# Swapping residues in a minibinder against an HTH arsR-type protein

The target is an HTH arsR-type domain-containing protein from Anaerolinea thermolimosa.

Target sequence: MITFMDANISSEPVAISTLSVFFDAIGQPTRLKILLTIGKGEACVCHLESRLGIRQAVISQHLMVLRDIQLVEAERSGRNIFYHLTHPEIIEPIIRLGEILGIPAEELLSLSQKPYPGCPCPQCNPSENPLLSCARKPSEPNHTHSS

Starting binder sequence: SKLAKRQARLVAKFSLKFMKNIKILRRATPGVSEAEVRALERKHLAFLETIKGLSLKEMRRRFKKFMKKFQKKNIKDPAALKEAKAAVAAGDNQ

Folding the sequences together gives this model.
Amino acid sequence: MITFMDANISSEPVAISTLSVFFDAIGQPTRLKILLTIGKGEACVCHLESRLGIRQAVISQHLMVLRDIQLVEAERSGRNIFYHLTHPEIIEPIIRLGEILGIPAEELLSLSQKPYPGCPCPQCNPSENPLLSCARKPSEPNHTHSS
Amino acid sequence: SKLAKRQARLVAKFSLKFMKNIKILRRATPGVSEAEVRALERKHLAFLETIKGLSLKEMRRRFKKFMKKFQKKNIKDPAALKEAKAAVAAGDNQ
């Protein structure tokens, strides 16, 4: 008989299960970084890759999770897709929780600052310089990565 | 279980869609009080409690019905109403 295994999330009060789902969604380190980097503005996948040092395919997978739950929205502008938070007001509570944990607000808020040096995205490279494109960076063709 | 996790995710998604409608309501109705908004939030939370264990299809059906009634009662401006309906419809093709 297992009386302590009654962890059916659908039986929890909605207030608890909703917060649990929210924390699960944002608690993954890559998704947390994505949210903080988007912040109260917007970002394309190219910017997120450049700022976070994470491959675009991985960024896109996490963006799909965040989109599915309505934490981010996508908007097309020309050839680019930009993401913004559907509820940018969630950033302030995250910053406040960080402060309680001893993390200065500046450490987290700096992720959303633009321009990011060397980033080719349209927001960080607004000059019409075609040599600084948001496309793939061809500089390291022989590198291999283990997954 | 997988179904229970999907139900909880759907309830959370409904909460976020509802809060988008609340933002539209505040913008379209600048005189709405915090007490009125909080009452609407409590009503929605109570509604979610009634549907949280239903099939995903039935949960979606009841959410759409609730939001249609909510919008008709609370969002009178036609442009705001269009925006509010679009926010509820977002991602319905999954």
């Amino acid at each position: 008989m297992i009386t302590f295994m009654d962890a059916n999330i659908s039986s929890e009060p909605v207030a608890i299960s909703t917060l649990s789902v929210f924390f699960d969604a944002i608690g993954q380190p890559t998704r947390l970084k994505i949210l903080l980097t988007i912040g109260k503005g917007e970002a394309c996948v190219c910017h997120l890759e450049s700022r976070l040092g994470i491959r675009q395919a991985v960024i896109s997978q996490h963006l799909m999770v965040l989109r599915d739950i309505q934490l981010v929205e996508a908007e097309r502008s020309g050839r680019n897709i930009f993401y913004h938070l559907t509820h940018p007001e969630i950033i302030e509570p995250i910053i406040r929780l960080g402060e309680i944990l001893g993390i200065p607000a500046e450490e987290l808020l700096s992720l959303s600052q633009k321009p990011y040096p060397g980033c080719p995205c349209p927001q960080c490279n607004p000059s019409e310089n075609p040599l600084l494109s948001c496309a793939r960076k061809p500089s390291e063709p022989n590198h291999t990565h283990s997954s | 279980s997988k179904l229970a996790k999907r139900q909880a995710r759907l309830v959370a998604k409904f909460s976020l869609k509802f809060m988008k409608n609340i933002k539209i309501l505040r913008r379209a109705t600048p005189g709405v009080s915090e007490a009125e908004v909080r009452a609407l939030e409590r009503k929605h939370l109570a509604f979610l409690e009634t549907i949280k264990g239903l099939s995903l299809k039935e949960m979606r059906r009841r959410f759409k019905k609730f939001m249609k009634k909510f919008q008709k009662k609370n969002i009178k401006d036609p442009a705001a109403l269009k925006e509010a309906k679009a926010a509820v419809a977002a991602g319905d093709n999954q």

All structures and binding effects here are computed rather than measured.

## Step 1: A12L

The swap A12L, in the binder's first helix, seems to help predicted binding. Alanine touches target T18 and V21, while leucine also reaches F22 and I69. The longer nonpolar side chain probably fills this largely hydrophobic patch better, outweighing losses elsewhere, such as the salt bridge from binder K20 to target E73. This variant becomes the baseline, the best design so far and the one on which new swaps are made.

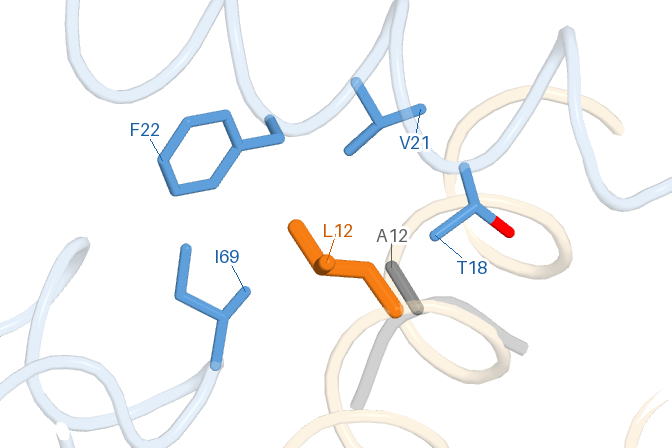
A12L beside target T18, V21, F22 and I69, with the old side chain gray, the new one orange and target residues blue. Only one of the repeated predictions is pictured each time, with dashes for its possible hydrogen bonds; the text counts only contacts that most of the models share.

## Step 2: K13P

K13P is predicted to be strongly affinity-lowering. Proline lies against target I69 and Q70 just as lysine does, but binder L12 loses target T18, and binder R9 loses target I69. Proline has no backbone amide hydrogen to donate, so it may distort the first helix and displace its neighbors. The baseline stands.

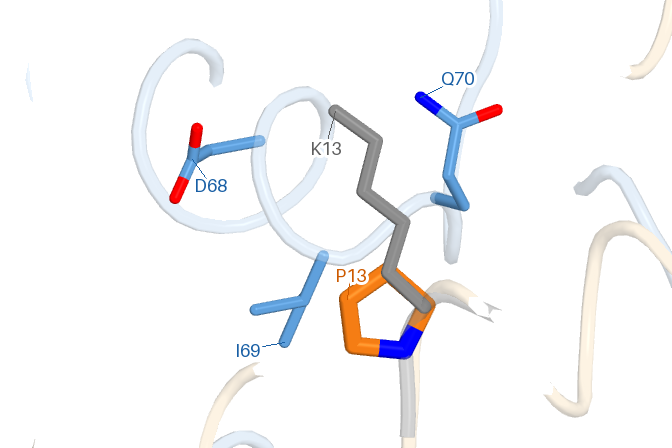
K13P beside target D68, I69 and Q70.

## Step 3: R9I, L16V, M19T and A87T

With R9I, L16V, M19T and A87T, predicted affinity decreases sharply. In the baseline, binder R9 rests on target V21 and I69, and binder L16 on target L71 and H87, while binder M19 and A87 make little or no contact. The variant cannot be placed reliably on the target. Shortening the side chains at 9 and 16 is a plausible cause, but the effects cannot be separated. No swap is kept.

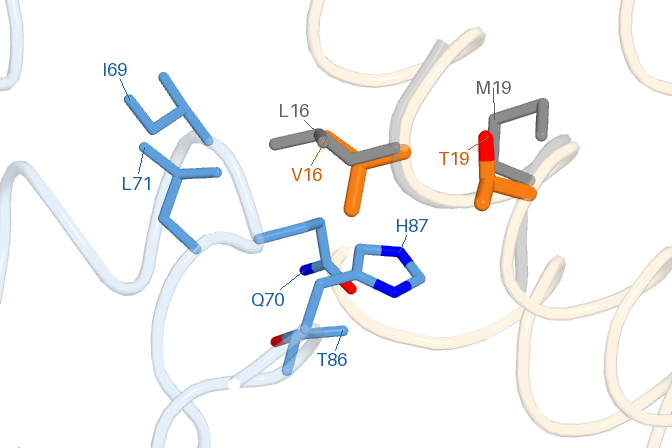
L16V and M19T with target I69, Q70, L71, T86 and H87.

## Step 4: L12S and K52R

For the variant with L12S and K52R, computed affinity declines steeply. No dependable binding arrangement emerges. Small, polar serine seems a poor substitute for leucine in the hydrophobic patch. However, binder K52 in the second helix touches target V14 and hydrogen-bonds to the backbone of target E12, so its replacement may also matter. Both swaps are dropped.

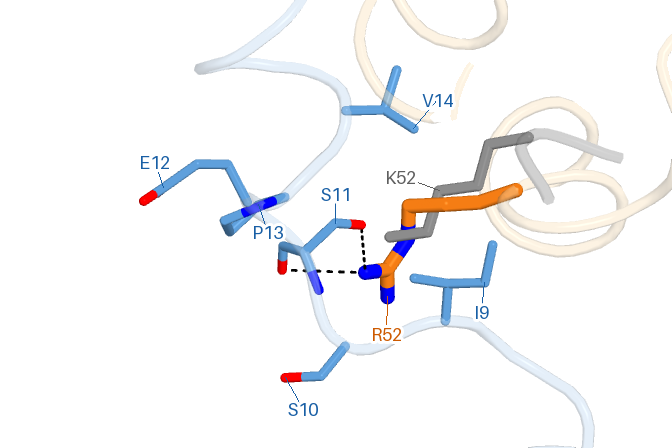
K52R beside target I9 through V14.

## Step 5: L16I, K17G, E49D and A90T

With L16I, K17G, E49D and A90T, the modelled interaction suffers badly. Isoleucine keeps the backbone hydrogen bond to target H87 but no longer packs against that residue, though it gains target I69, Q70 and T86. Glycine nearly gives up target Q70, and the shorter aspartate loses a hydrogen bond to the backbone of target V14. Binder T90, in a loop, makes no lasting contact. Glycine and beta-branched isoleucine may also weaken the first helix. The baseline is unchanged.

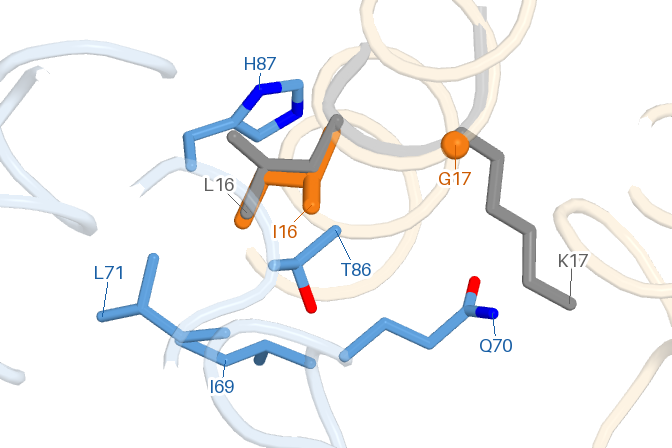
L16I and K17G with target I69, Q70, L71, T86 and H87.

## Step 6: Q7R, V11S, L16F and G53N

According to the prediction, the variant with Q7R, V11S, L16F and G53N binds better than the baseline. Phenylalanine retains leucine's contacts with target L71 and H87 and adds F22, I69 and Q70, so its ring joins the patch occupied by binder L12.

Positions 7 and 53, previously unengaged, now reach a loop near the target's N-terminus. Arginine hydrogen-bonds to the backbone of target N8, while asparagine bonds to that of S10 and touches I9. Binder position 11 only grazes the target before and after. Both the packing and the hydrogen bonds may contribute, and all four swaps join A12L in the baseline.

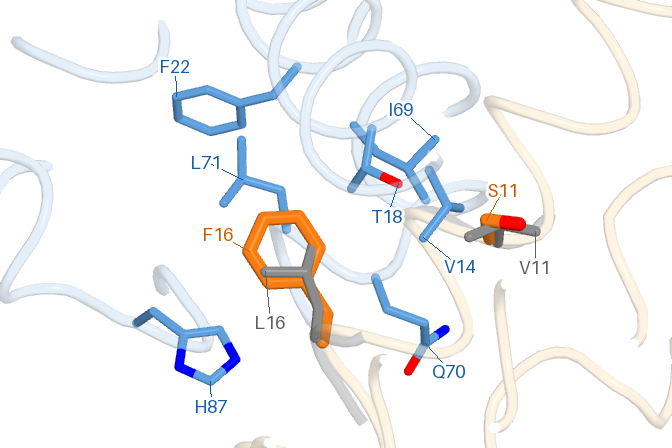
L16F and V11S with target V14, T18, F22, I69, Q70, L71 and H87.

## Step 7: S1Y, R7H, R9K and K23F

Together, S1Y, R7H, R9K and K23F seem to hurt predicted binding severely. Binder positions 1 and 7 lose their hydrogen bonds to the backbone of target A7 and N8. Phenylalanine at 23 cannot reproduce lysine's hydrogen bonds to target T86 and H87 or its salt bridge with E89. Lysine at 9 still touches target V21, so the lost polar contacts are the likelier cause. The swaps are discarded.

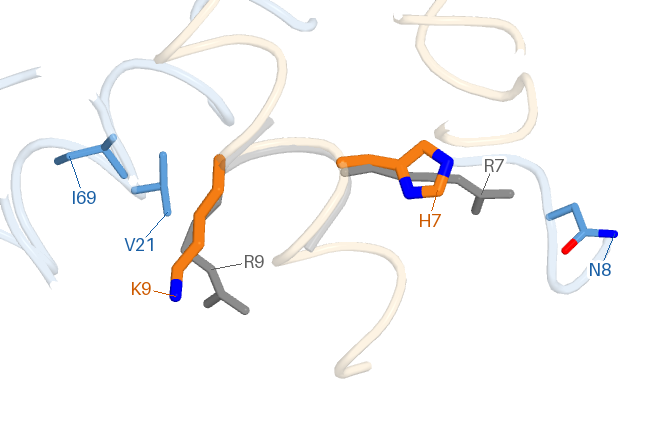
R9K and R7H with target N8, V21 and I69.

## Step 8: L3F

L3F is predicted to be roughly affinity-preserving. Near the start of the first helix, either side chain leans on target N8. The ring finds no additional partner, and the baseline keeps leucine.

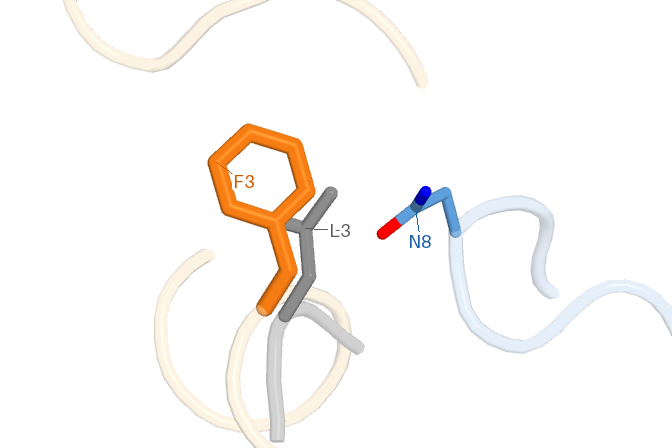
L3F beside target N8.

## Step 9: L12F

The L12F variant's expected affinity decreases. Phenylalanine keeps all of leucine's partners and adds target L71, but binder F16 loses target F22, and binder A8 loses target S17 and V21. The ring probably crowds the patch, gaining contact at its neighbors' expense. Leucine stays.

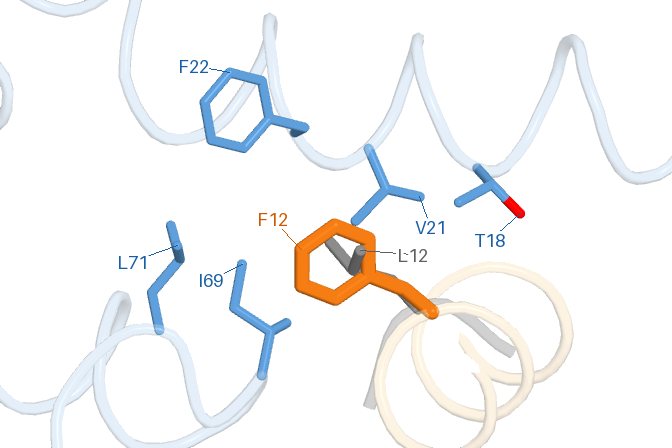
L12F among target T18, V21, F22, I69 and L71.

## Step 10: F16A and K17F

For the variant with F16A and K17F, modelled affinity declines greatly. Alanine preserves the backbone hydrogen bond to target H87 but loses the packing against F22, I69, L71 and H87. The new phenylalanine touches only target Q70, as lysine does. Adjacent helical residues point about 100 degrees apart, which may explain why a ring at 17 does not replace one at 16. Neither swap is kept.

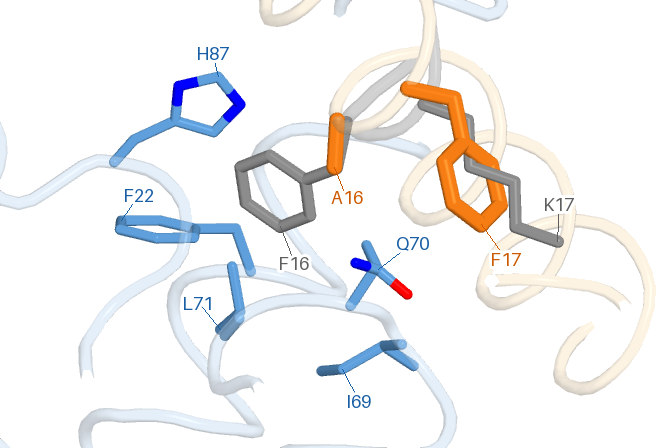
F16A and K17F with target F22, I69, Q70, L71 and H87.

## Step 11: T29D

With T29D, the predicted interaction is essentially unaffected. This binder loop position has no stable contact with the target in either form, so the added negative charge apparently has little to act on. The baseline retains threonine.

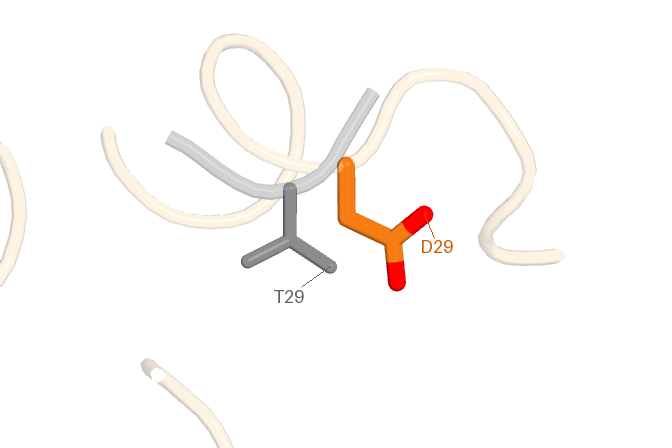
T29D, with no target residue near enough to draw.

## Step 12: A8D, R9I, F16M and N53F

The variant with A8D, R9I, F16M and N53F is expected to bind worse than the baseline. Aspartate loses target S17 and puts a charge against nonpolar target V21, which position 9 continues to touch. Flexible, hydrophobic methionine keeps most of the ring's partners but misses target I69. Phenylalanine at 53 trades the target I9 contact and S10 hydrogen bond for contact with S11, and binder R7 loses its bond to target N8. Any of these changes could contribute, and the baseline stands.

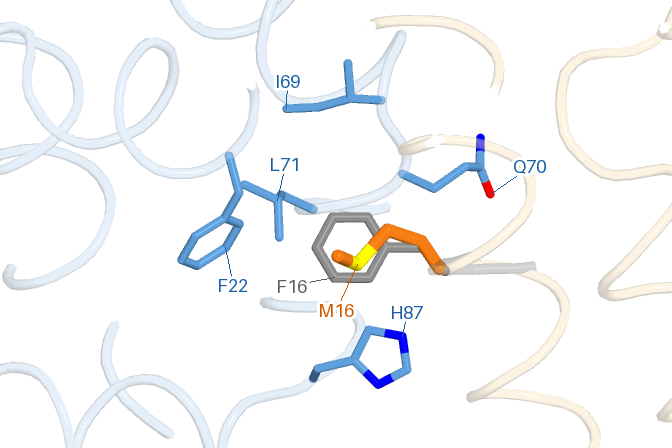
F16M among target F22, I69, Q70, L71 and H87.

## Step 13: L40K and F63W

L40K and F63W together seem to help computed binding. They lie in the binder's second and third helices, and neither position steadily touches the target before or after. Binder K52 regains its packing against target V14, but the contacts do not explain why. An indirect effect on how the helices sit together is possible. Both swaps enter the baseline.

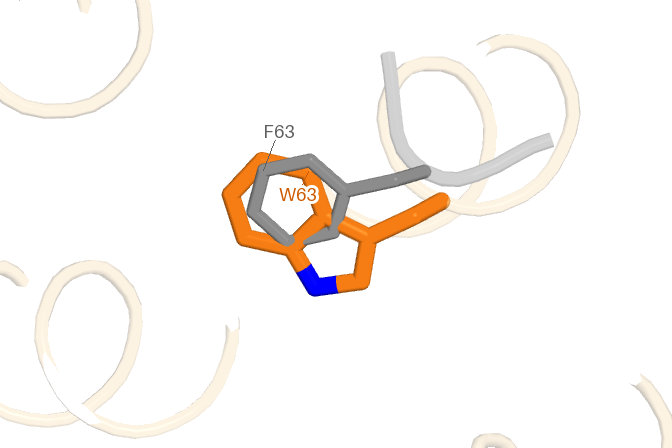
F63W, with no target residue near enough to draw.

## Step 14: K5Q and L12Q

The pair K5Q and L12Q is predicted to be strongly affinity-lowering. The variant has no trustworthy placement on the target. In the baseline, binder K5 merely brushes target D24, so suspicion falls mainly on putting a polar amide at position 12, although this step does not isolate it. Both swaps are dropped.

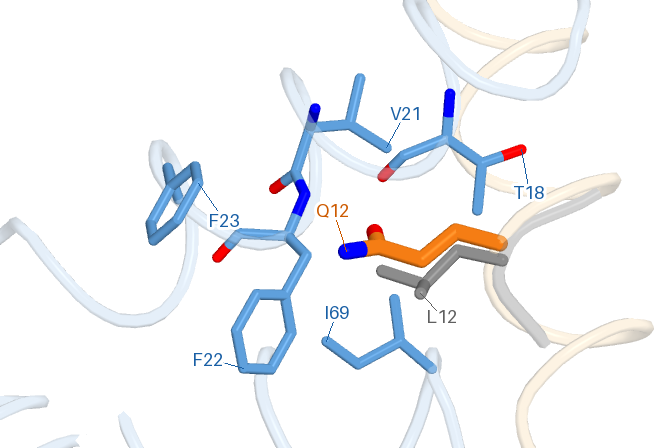
L12Q, with the variant laid onto the earlier design's pose, beside target T18, V21, F22, F23 and I69.

## Step 15: L12N

The L12N variant's predicted affinity decreases sharply. Asparagine hydrogen-bonds to the backbone of target T18 and still touches V21, but loses F22 and I69. Binder A8 also loses target S17 and V21. Because asparagine resembles leucine in shape, this lone swap suggests that a hydrogen bond cannot repay the loss of nonpolar packing here. Leucine remains.

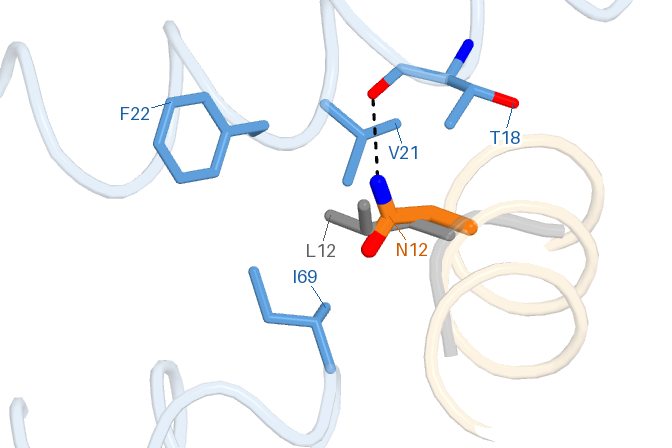
L12N among target T18, V21, F22 and I69.

## Step 16: S15A, F16L, K17M and Q94V

With S15A, F16L, K17M and Q94V, computed affinity declines steeply. Returning to leucine at 16 gives up target F22 and I69, and methionine scarcely reaches target Q70. Binder positions 15 and 94 have little or no contact either way. New salt bridges from binder R9 and K13 to target D68 apparently fail to compensate. The result fits a preference for the ring at 16, though the loss of binder K17 may matter too. No swap is kept.

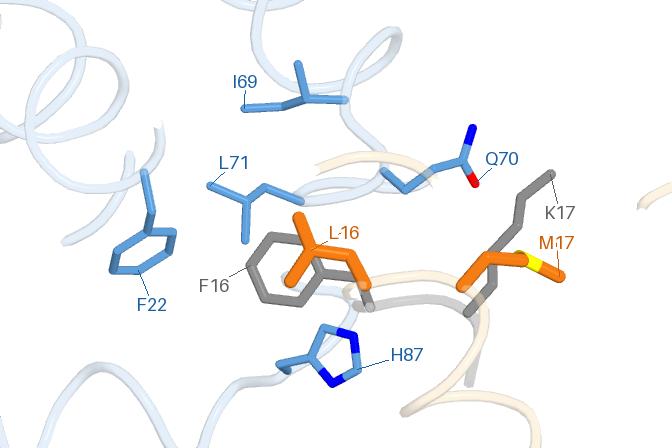
F16L and K17M with target F22, I69, Q70, L71 and H87.

## Step 17: L12W and A90P

With L12W and A90P, the predicted interaction suffers heavily. No reliable complex is obtained. Tryptophan is probably too bulky for leucine's site, in keeping with L12F. Binder A90 only skims target Q70, but an effect of proline on that binder loop cannot be excluded. The baseline is unchanged.

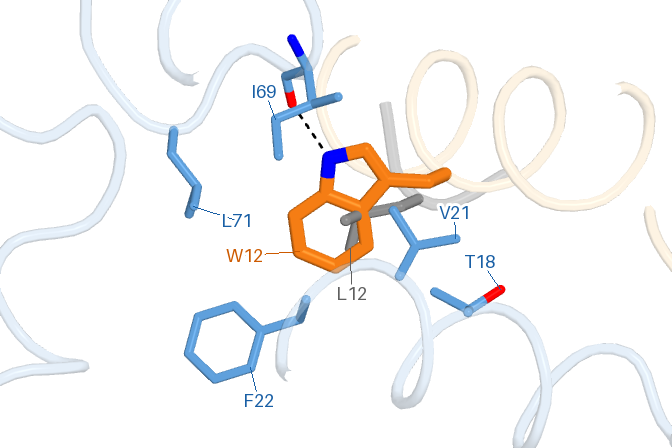
L12W with target T18, V21, F22, I69 and L71.

## The resulting design

The best design is the baseline set in step 13, carrying Q7R, V11S, A12L, L16F, L40K, G53N and F63W. It is predicted to bind far better than the starting binder, and its interface is modelled with confidence.

Final binder sequence: SKLAKRRARLSLKFSFKFMKNIKILRRATPGVSEAEVRAKERKHLAFLETIKNLSLKEMRRRWKKFMKKFQKKNIKDPAALKEAKAAVAAGDNQ

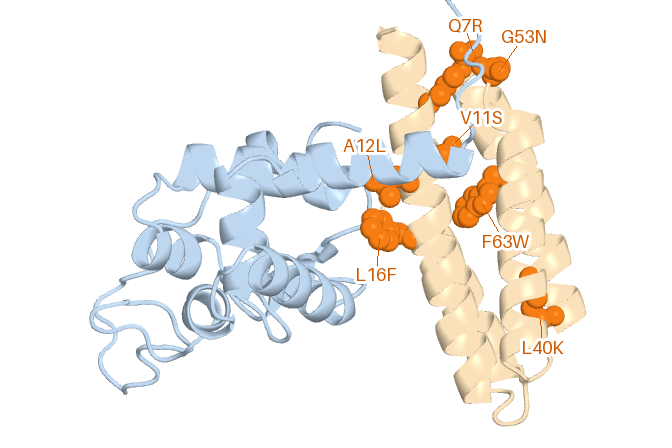
The whole final complex, with the target pale blue, the binder pale orange and side chains that differ from the start as orange spheres.

## What this target wants from a binder

The predictions favor a helix that presents two hydrophobic side chains, one turn apart, to target V21, F22, I69 and L71. At binder position 12, single swaps show leucine outperforming smaller alanine, larger phenylalanine and polar asparagine. At 16, phenylalanine appears preferred, although every swap there comes with others.

Around this center, the favored design uses binder R7 and N53 to hydrogen-bond to the backbone of target N8 and S10. Positively charged binder K20 and K23 pair with target E73 and E89, and the long side chains of binder K13 and K17 lie against target Q70. From the second helix, binder L45, L48, E49 and K52 gather around target V14, the last two also bonding to the target's backbone. These roles rest on modelled contacts more than on isolated swaps.

The predictions argue against proline within the contact helix and against polar or oversized residues at 12. Less directly, they disfavor shrinking the side chain at 16 or removing the hydrogen-bonding side chains at 7, 23 and 53.